# Fitting a helical minibinder to the sheet of ribosomal protein bS6

An exposed β-sheet poses a mixed chemical problem. Aliphatic and aromatic side chains lie next to charged ones, and a binder has to cover the first kind without stranding the second away from water. The target here, small ribosomal subunit protein bS6 from Desulfobacterales, presented such a surface to a 94-residue minibinder. All structures and binding outcomes below were predicted by computer, and none was measured in an experiment.

Target sequence: MKRYETIVILDPDLSKEAESPFFERVNDLIPQYDGFLVETDDWGTRKLAYDIKKKNRGHYVRFDFCGDGALVQEMERFFRIDDRIMKFMTVLLDAEADLDTIKAELAAEKDQAAAEEAESTEASTETSDSSTDEKSEEE

Starting binder: GSNINVIAVIKKAKRMLVKYLGDRKVERIFDHILKNIRQEGDYAYVEIDGAEHKIPVDELAFMFAILMILVEEKQPKERVKKILKGVVEFIKAQ

Each variant was built on the best design so far, called the baseline, and compared with it. Target residues are labelled as such, and all others belong to the binder.

## Helix 3 along the sheet and the neighbouring loop

The first mutation, Glu59 to Asp, shortened a helix 3 side chain that formed a salt bridge with target Lys87. When it was introduced, the predicted complex was about as tight as before, and the baseline stayed. Asp59 made the same bridge, so either length of acid seemed able to reach the flexible lysine.

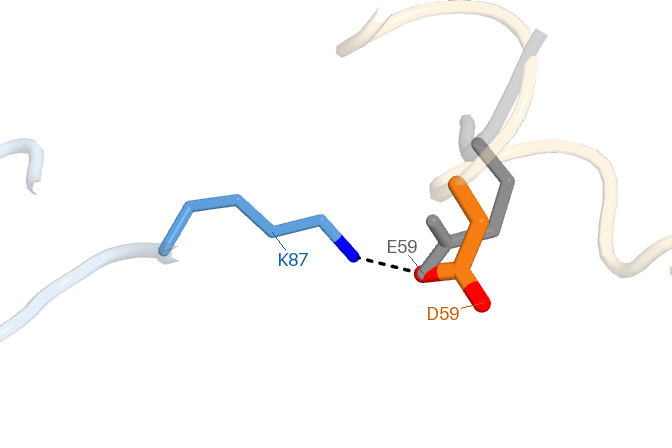
Glu59 to Asp beside target Lys87, with the old side chain in gray, the new one in orange and the target in blue. Each close-up shows one of several predicted models, with close polar atoms joined by dashes; some don't hold up in repeat predictions, and the text doesn't count them.

Phe62 to Arg replaced a helix 3 ring that lay against target Ile9, Lys87, Phe88 and Met89, at a position with a backbone hydrogen bond to target Tyr50. Basically, this pushed predicted binding far downward. The binder could not be placed reliably, but a positive charge was plausibly a poor match for a greasy patch bordered by a lysine.

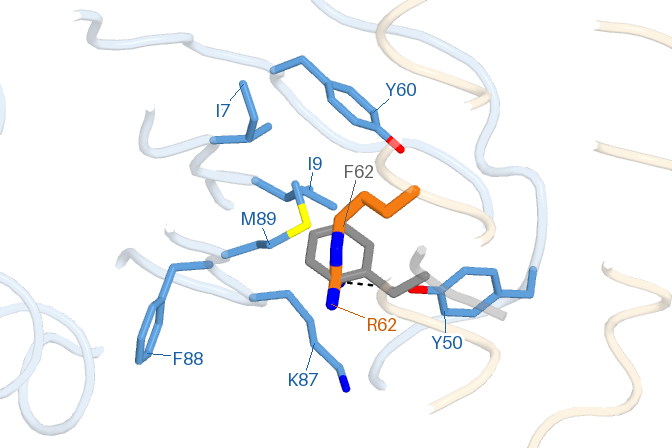
Phe62 to Arg among target Ile9, Tyr50, Lys87, Phe88 and Met89.

Ala65 to Gln lengthened a helix 3 residue that only grazed target Ala49. The variant brought no predicted gain or loss. Gln65 rested against target Leu48 and Ala49 and hydrogen-bonded to the latter's backbone, which perhaps only repaid the cost of immobilizing and dehydrating a polar side chain.

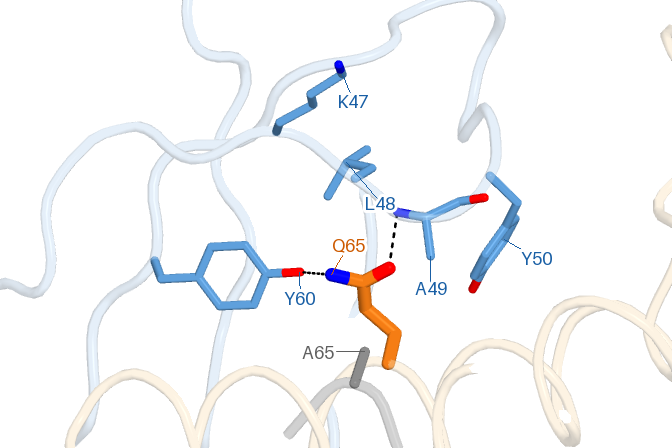
Ala65 to Gln near target Leu48, Ala49 and Tyr50.

Phe62 to His revisited the ring beside target Ile9 and Met89, while Ile69 to Glu changed a helix 3 residue touching target Trp43, Arg46 and Tyr60. Swapped into the baseline, the pair left predicted binding much the same.

In a shifted pose, His62 kept target Ile9, Lys87 and the Tyr50 bond but lost target Phe88 and Met89. Glu69 formed a salt bridge with target Arg46, Gln75 reached target Trp43, and Lys82 lost its hydrogen bond to the backbone of target Leu93. Gains and losses may have cancelled.

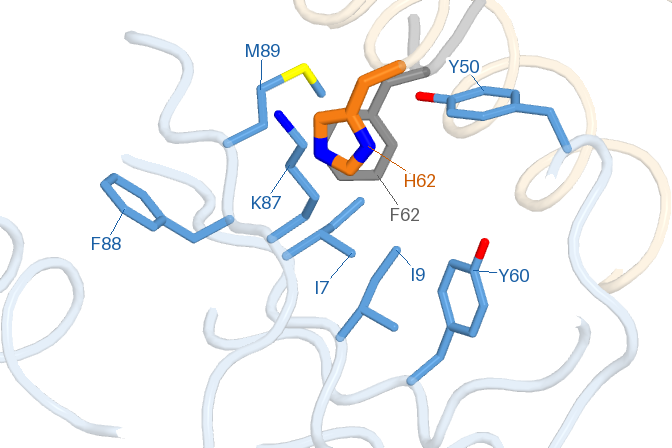
Phe62 to His with target Ile9, Tyr50, Lys87, Phe88 and Met89.

Ala61 to Arg put a long, charged side chain where a methyl group on helix 3 met target Tyr50. With this mutation, the predicted complex was weaker. No dependable pose emerged to show why, and the starting design remained the baseline.

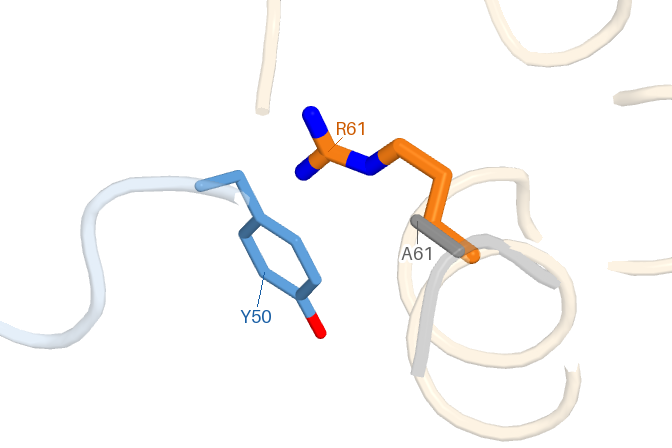
Ala61 to Arg beside target Tyr50.

## Helices 3 and 4 across the strands

Phe90 to Lys changed a helix 4 residue that had no consistent contact with the target. It pushed predicted binding sharply upward and entered the baseline. Lys90 lay along target Met89 and hydrogen-bonded to the backbone of target Thr90. Elsewhere, Gln75 gained target Trp43 and Lys82 lost its bond to target Leu93. Lysine probably suited this spot because its hydrocarbon stem can cover a methionine while its amine reaches a backbone carbonyl.

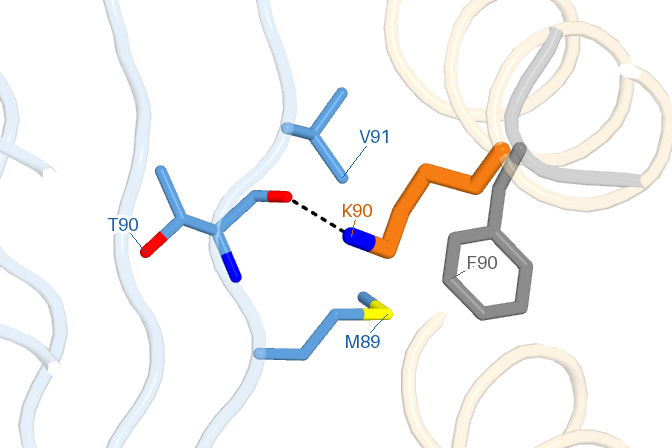
Phe90 to Lys near target Met89, Thr90 and Val91, with the old binder laid onto the new pose.

Glu59 to Tyr and Phe62 to Asp altered both the acid paired with target Lys87 and the ring covering target Ile9, Phe88 and Met89. The variant was one to drop, as it was predicted to bind worse. Tyr59 found no lasting partner, while Asp62 bridged to target Lys87 and hydrogen-bonded to target Tyr50. These polar contacts probably failed to replace the lost hydrophobic cover, though neither mutation was tested alone.

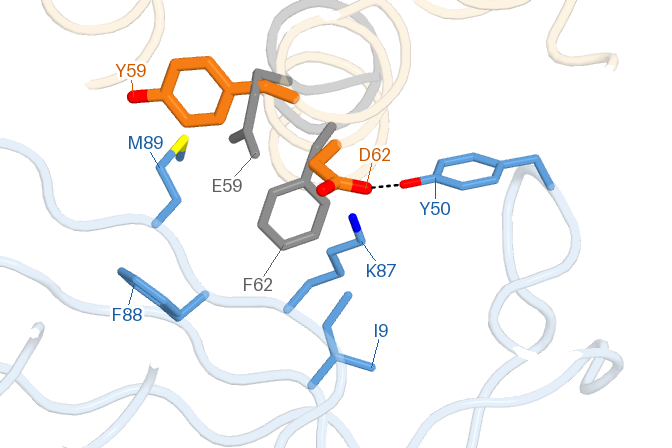
Phe62 to Asp and Glu59 to Tyr with target Ile9, Tyr50, Lys87 and Met89.

Asp58 to Tyr and Ala61 to Trp placed two large rings on helix 3. Both original residues contacted target Tyr50, Asp58 through a backbone hydrogen bond, and Asp58 also paired with target Lys87. Swapped into the baseline, the mutations severely impaired predicted binding. There was no trustworthy pose, so crowding against the target loop was only a possible explanation.

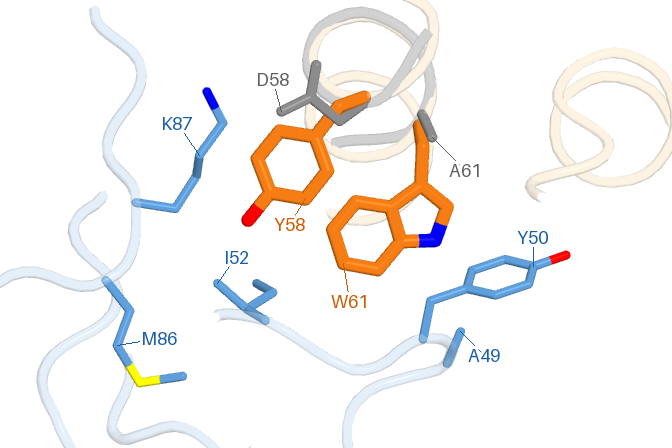
Ala61 to Trp and Asp58 to Tyr near target Ala49, Tyr50, Ile52 and Lys87.

Leu70 to Met changed a helix 3 contact with target Trp43, and Ile83 to Val trimmed a helix 4 contact with target Glu5 and Leu93. When both were introduced, the modelled complex was tighter, and it became the baseline.

Met70 stayed on target Trp43, while Val83 only brushed the sheet. Gln75 gained a hydrogen bond to target Asp41, Arg79 a salt bridge with target Glu5, and Asp58 contact with target Tyr50, although Phe62 lost its backbone bond there. The repacking may have let nearby polar groups pair more favorably.

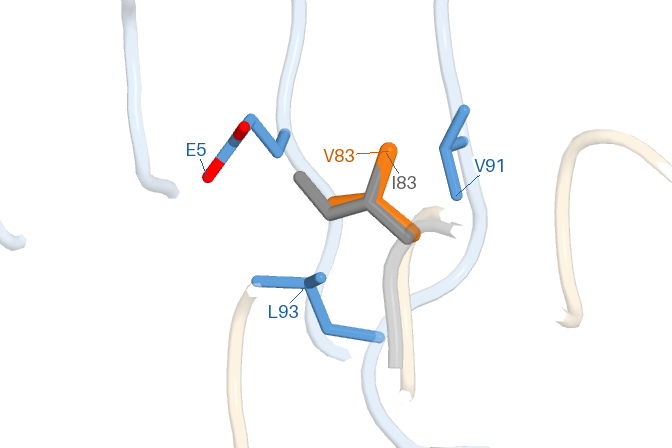
Ile83 to Val beside target Glu5, Val91 and Leu93.

## Around target Tyr50 and Trp43

Ile4 to Val, in a binder loop, and Asp58 to Met changed two neighbours of target Tyr50, the second also bridged to target Lys87. Basically, they moved predicted binding nowhere. Both new residues still touched target Tyr50, and Phe62 joined them, which may have offset the lost salt bridge.

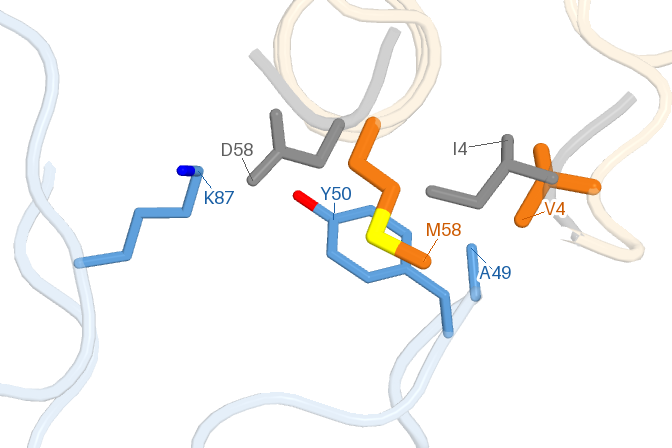
Asp58 to Met and Ile4 to Val with target Ala49, Tyr50 and Lys87.

Asp58 to Glu lengthened the partner of target Lys87, while Glu73 to Leu removed a helix 3 acid that touched target Trp43 and paired with target Arg46. The variant was predicted to bind no better and no worse. Both salt bridges disappeared, but Glu58 kept target Tyr50 and Leu73 lay against target Trp43 and Arg46. Such bridges may have been worth little because water competes for exposed charges, or a new one between Arg79 and target Glu39 may have compensated.

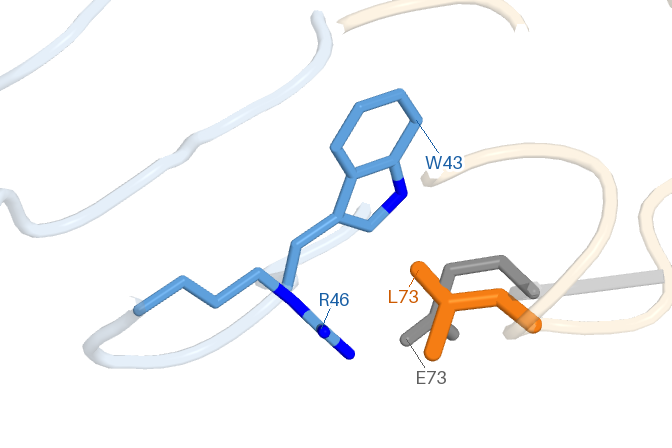
Glu73 to Leu beside target Trp43 and Arg46.

Met68 to Thr and Ile69 to Ala shrank adjacent helix 3 residues. Met68 had no regular target partner, whereas Ile69 touched target Trp43, Arg46 and Tyr60. Placed in the baseline, the pair boosted predicted binding and was carried forward.

Thr68 also lacked a partner, and Ala69 scarcely reached those three residues, so local contacts did not explain the gain. The binder may have settled differently, since Phe62 regained its backbone bond to target Tyr50 and Arg79 left the like-charged target Arg3, while also losing a bridge to target Asp64.

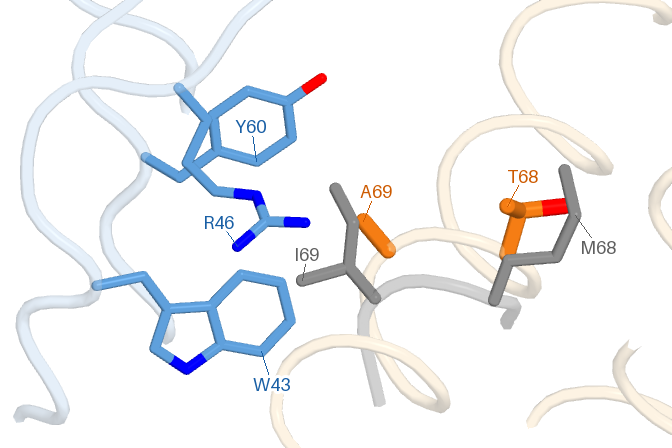
Ile69 to Ala and Met68 to Thr near target Trp43, Arg46 and Tyr60.

## The rim of the interface and beyond

Glu72 to Gln neutralized a helix 3 partner of target Arg46, and Lys90 to Arg changed the residue touching target Met89 and the backbone of target Thr90. With both in place, the predicted complex was weaker. Gln72 made a hydrogen bond instead of a salt bridge, and Arg90 kept target Met89 but lost the backbone bond. Either loss could have contributed.

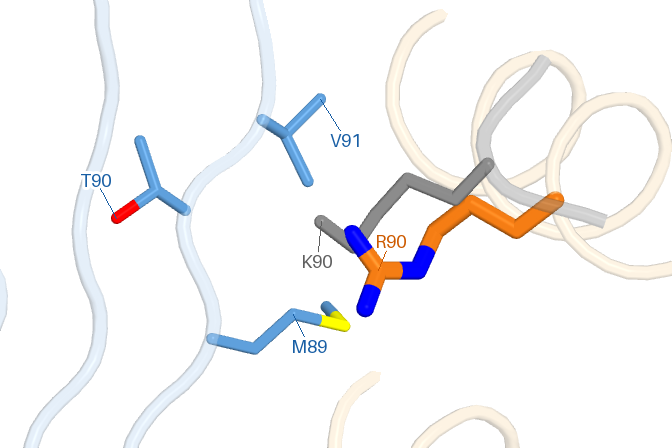
Lys90 to Arg beside target Met89, Thr90 and Val91.

Lys90 to Arg was next combined with Ala61 to Leu, which enlarged the small residue facing target Tyr50. This pair pushed predicted binding downward. Leu61 still touched the tyrosine and Arg90 this time kept the backbone bond, so these contacts offered no clear cause. Arg90 was common to both variants, as was lost contact between Ile66 and target Tyr60, which cast suspicion on the arginine without isolating it.

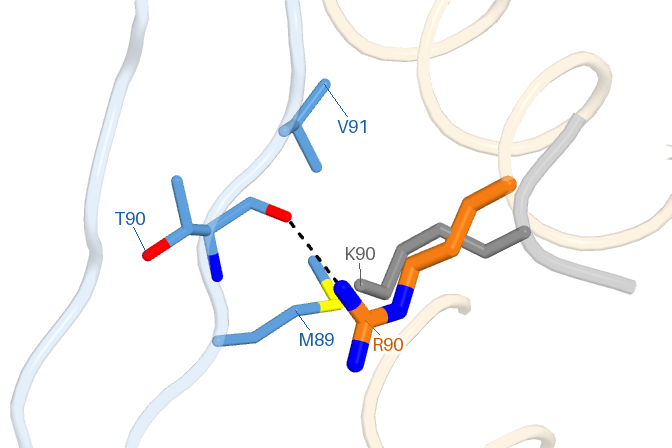
Lys90 to Arg with target Met89, Thr90 and Val91.

Lys11 to Arg exchanged one positive residue for another on helix 1, at a position without steady target contact. The variant showed neither gain nor loss in predicted binding. Arg11 also stayed clear of the target, which presumably explained the indifference.

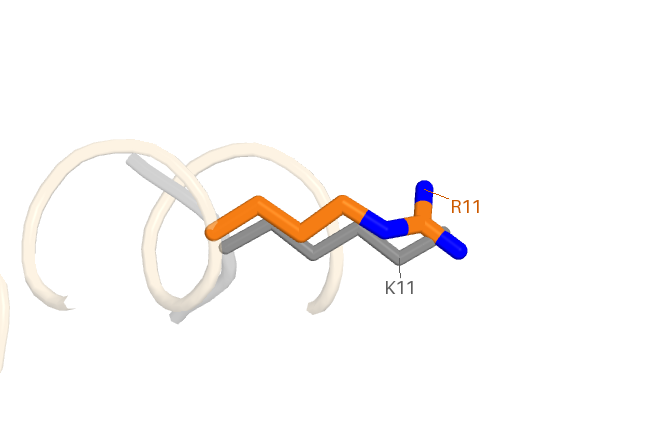
Lys11 to Arg, with no target residue close enough to draw.

Ile4 to Trp and Ala61 to Arg enlarged two residues resting on target Tyr50. Swapped into the baseline, they did not appreciably alter predicted binding. Trp4 lost steady contact, Arg61 lay against the tyrosine, Asp58 lost its backbone bond to it, and Phe62 reached target Ile52. Since Arg61 alone had hurt the starting design, its effect apparently depended on the surrounding sequence.

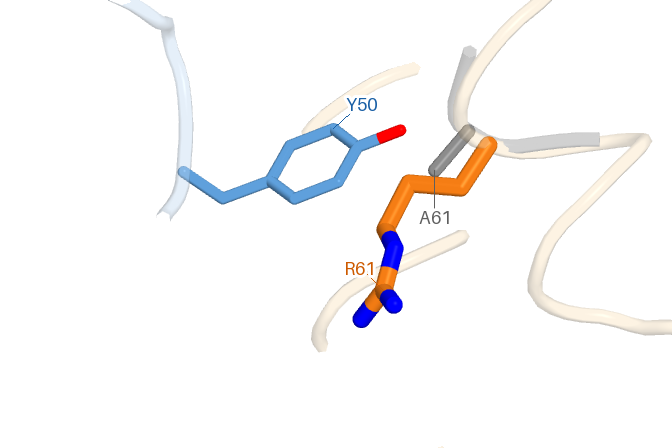
Ala61 to Arg next to target Tyr50.

## Over the middle of the sheet

Met63 to Tyr changed a helix 3 contact with target Met89. Alongside it, Arg79 to Tyr replaced a helix 4 residue that paired with target Glu5 but sat against the like-charged target Arg62. When both were introduced, the computed complex was weaker.

Tyr63 kept target Met89, and Tyr79 hydrogen-bonded to target Glu5 and Arg62 and touched target Leu93. The lost salt bridge may have outweighed the relief from repulsion, or the rigid ring at 63 may have fitted less well than methionine.

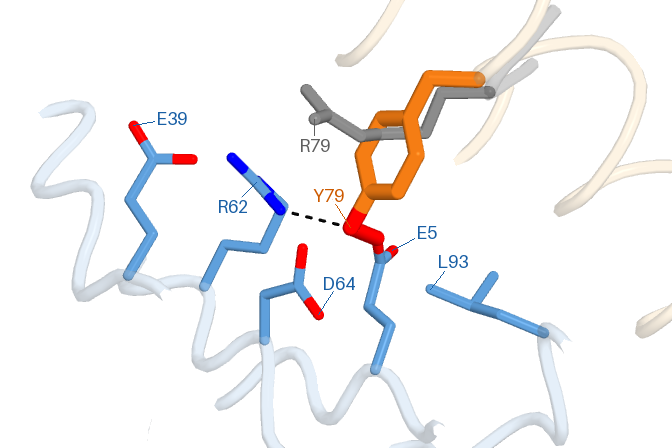
Arg79 to Tyr among target Glu5, Glu39, Arg62, Asp64 and Leu93.

Ile66 to Ala and Ala69 to Met moved bulk one turn along helix 3. Ile66 had covered target Ile7, Tyr60 and Met89, while Ala69 only skimmed target Trp43, Arg46 and Tyr60. Basically, the exchange pushed predicted binding upward, and it joined the baseline.

Met69 now packed against all three neighbours, Ala66 kept target Ile7, and Met70 reached it too, although Glu72 lost its bridge to target Arg46. Together with the earlier gain that included Ala69, this suggested that the helix sat better with only one bulky residue at 66 and 69.

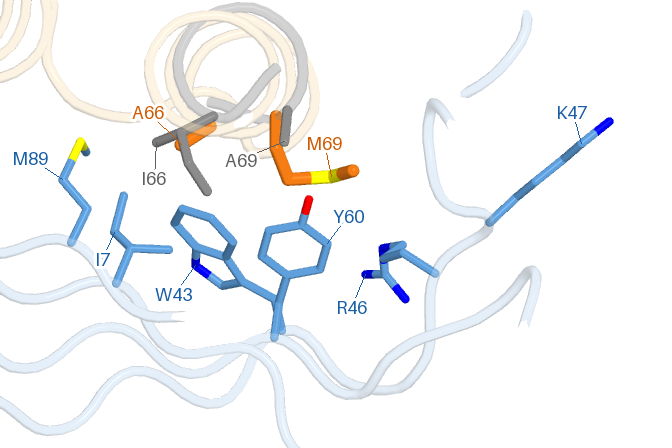
Ala69 to Met and Ile66 to Ala with target Ile7, Trp43, Arg46, Tyr60 and Met89.

Met69 to Glu put an acid at the position lying against target Trp43, Arg46 and Tyr60. The variant was level with the baseline in predicted binding and was not adopted. Glu69 kept all three contacts and added a salt bridge with target Arg46, whose benefit was perhaps spent on partly removing the charge from water.

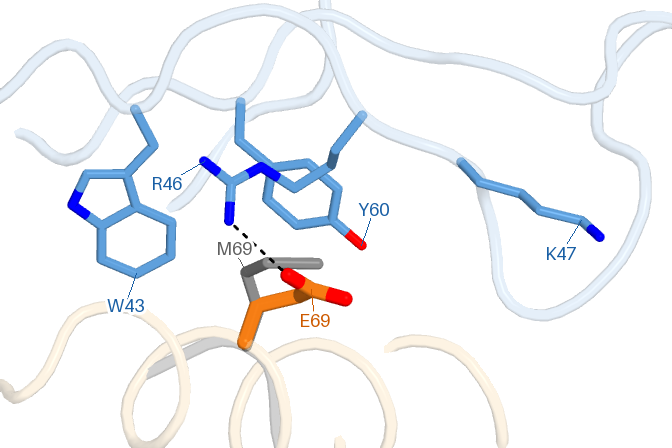
Met69 to Glu beside target Trp43, Arg46 and Tyr60.

## The interface as a whole

The best design carried Ile66 to Ala, Met68 to Thr, Ile69 to Met, Leu70 to Met, Ile83 to Val and Phe90 to Lys. It was predicted to bind far better than the start, with a confidently modelled interface.

Final binder: GSNINVIAVIKKAKRMLVKYLGDRKVERIFDHILKNIRQEGDYAYVEIDGAEHKIPVDELAFMFAALTMMVEEKQPKERVKKVLKGVVEKIKAQ

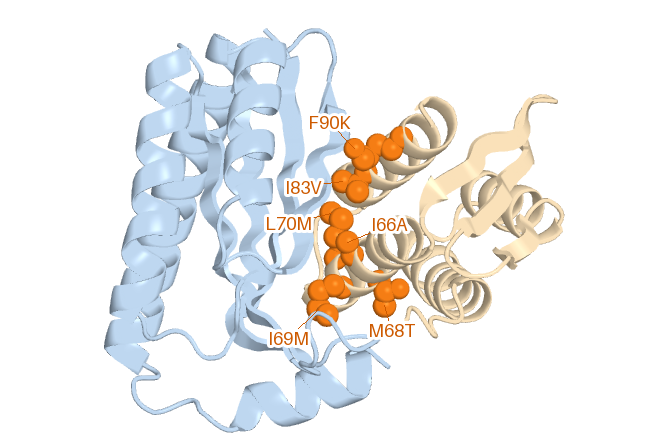
The whole final complex, with the target in pale blue, the binder in pale orange and side chains that differ from the start as orange spheres.

The predictions favored a largely hydrophobic face on helix 3. Phe62 covered target Ile9, Lys87, Phe88 and Met89, with Met63 beside it. A small Ala66 accompanied flexible Met69 and Met70 over target Ile7, Trp43 and Tyr60, although glutamate served about equally at 69. Ile4, Asp58 and Ala61 surrounded target Tyr50 and tolerated some substitutions.

On helix 4, the clearest preference was Lys90 against target Met89 and the backbone of target Thr90, the only gain traced to a single mutation. The favored design also placed Val83 over the sheet and matched the target's charges, with Arg79 near target Glu5 and Asp64 and Lys82 near target Asp94.

The predictions argued against arginine at 62 and, less directly, against aspartate there, arginine at 90, large rings at both 58 and 61, and tyrosines at both 63 and 79. Added hydrogen bonds and salt bridges often brought no predicted gain, so they appeared most useful where the surrounding side chains already fitted the sheet.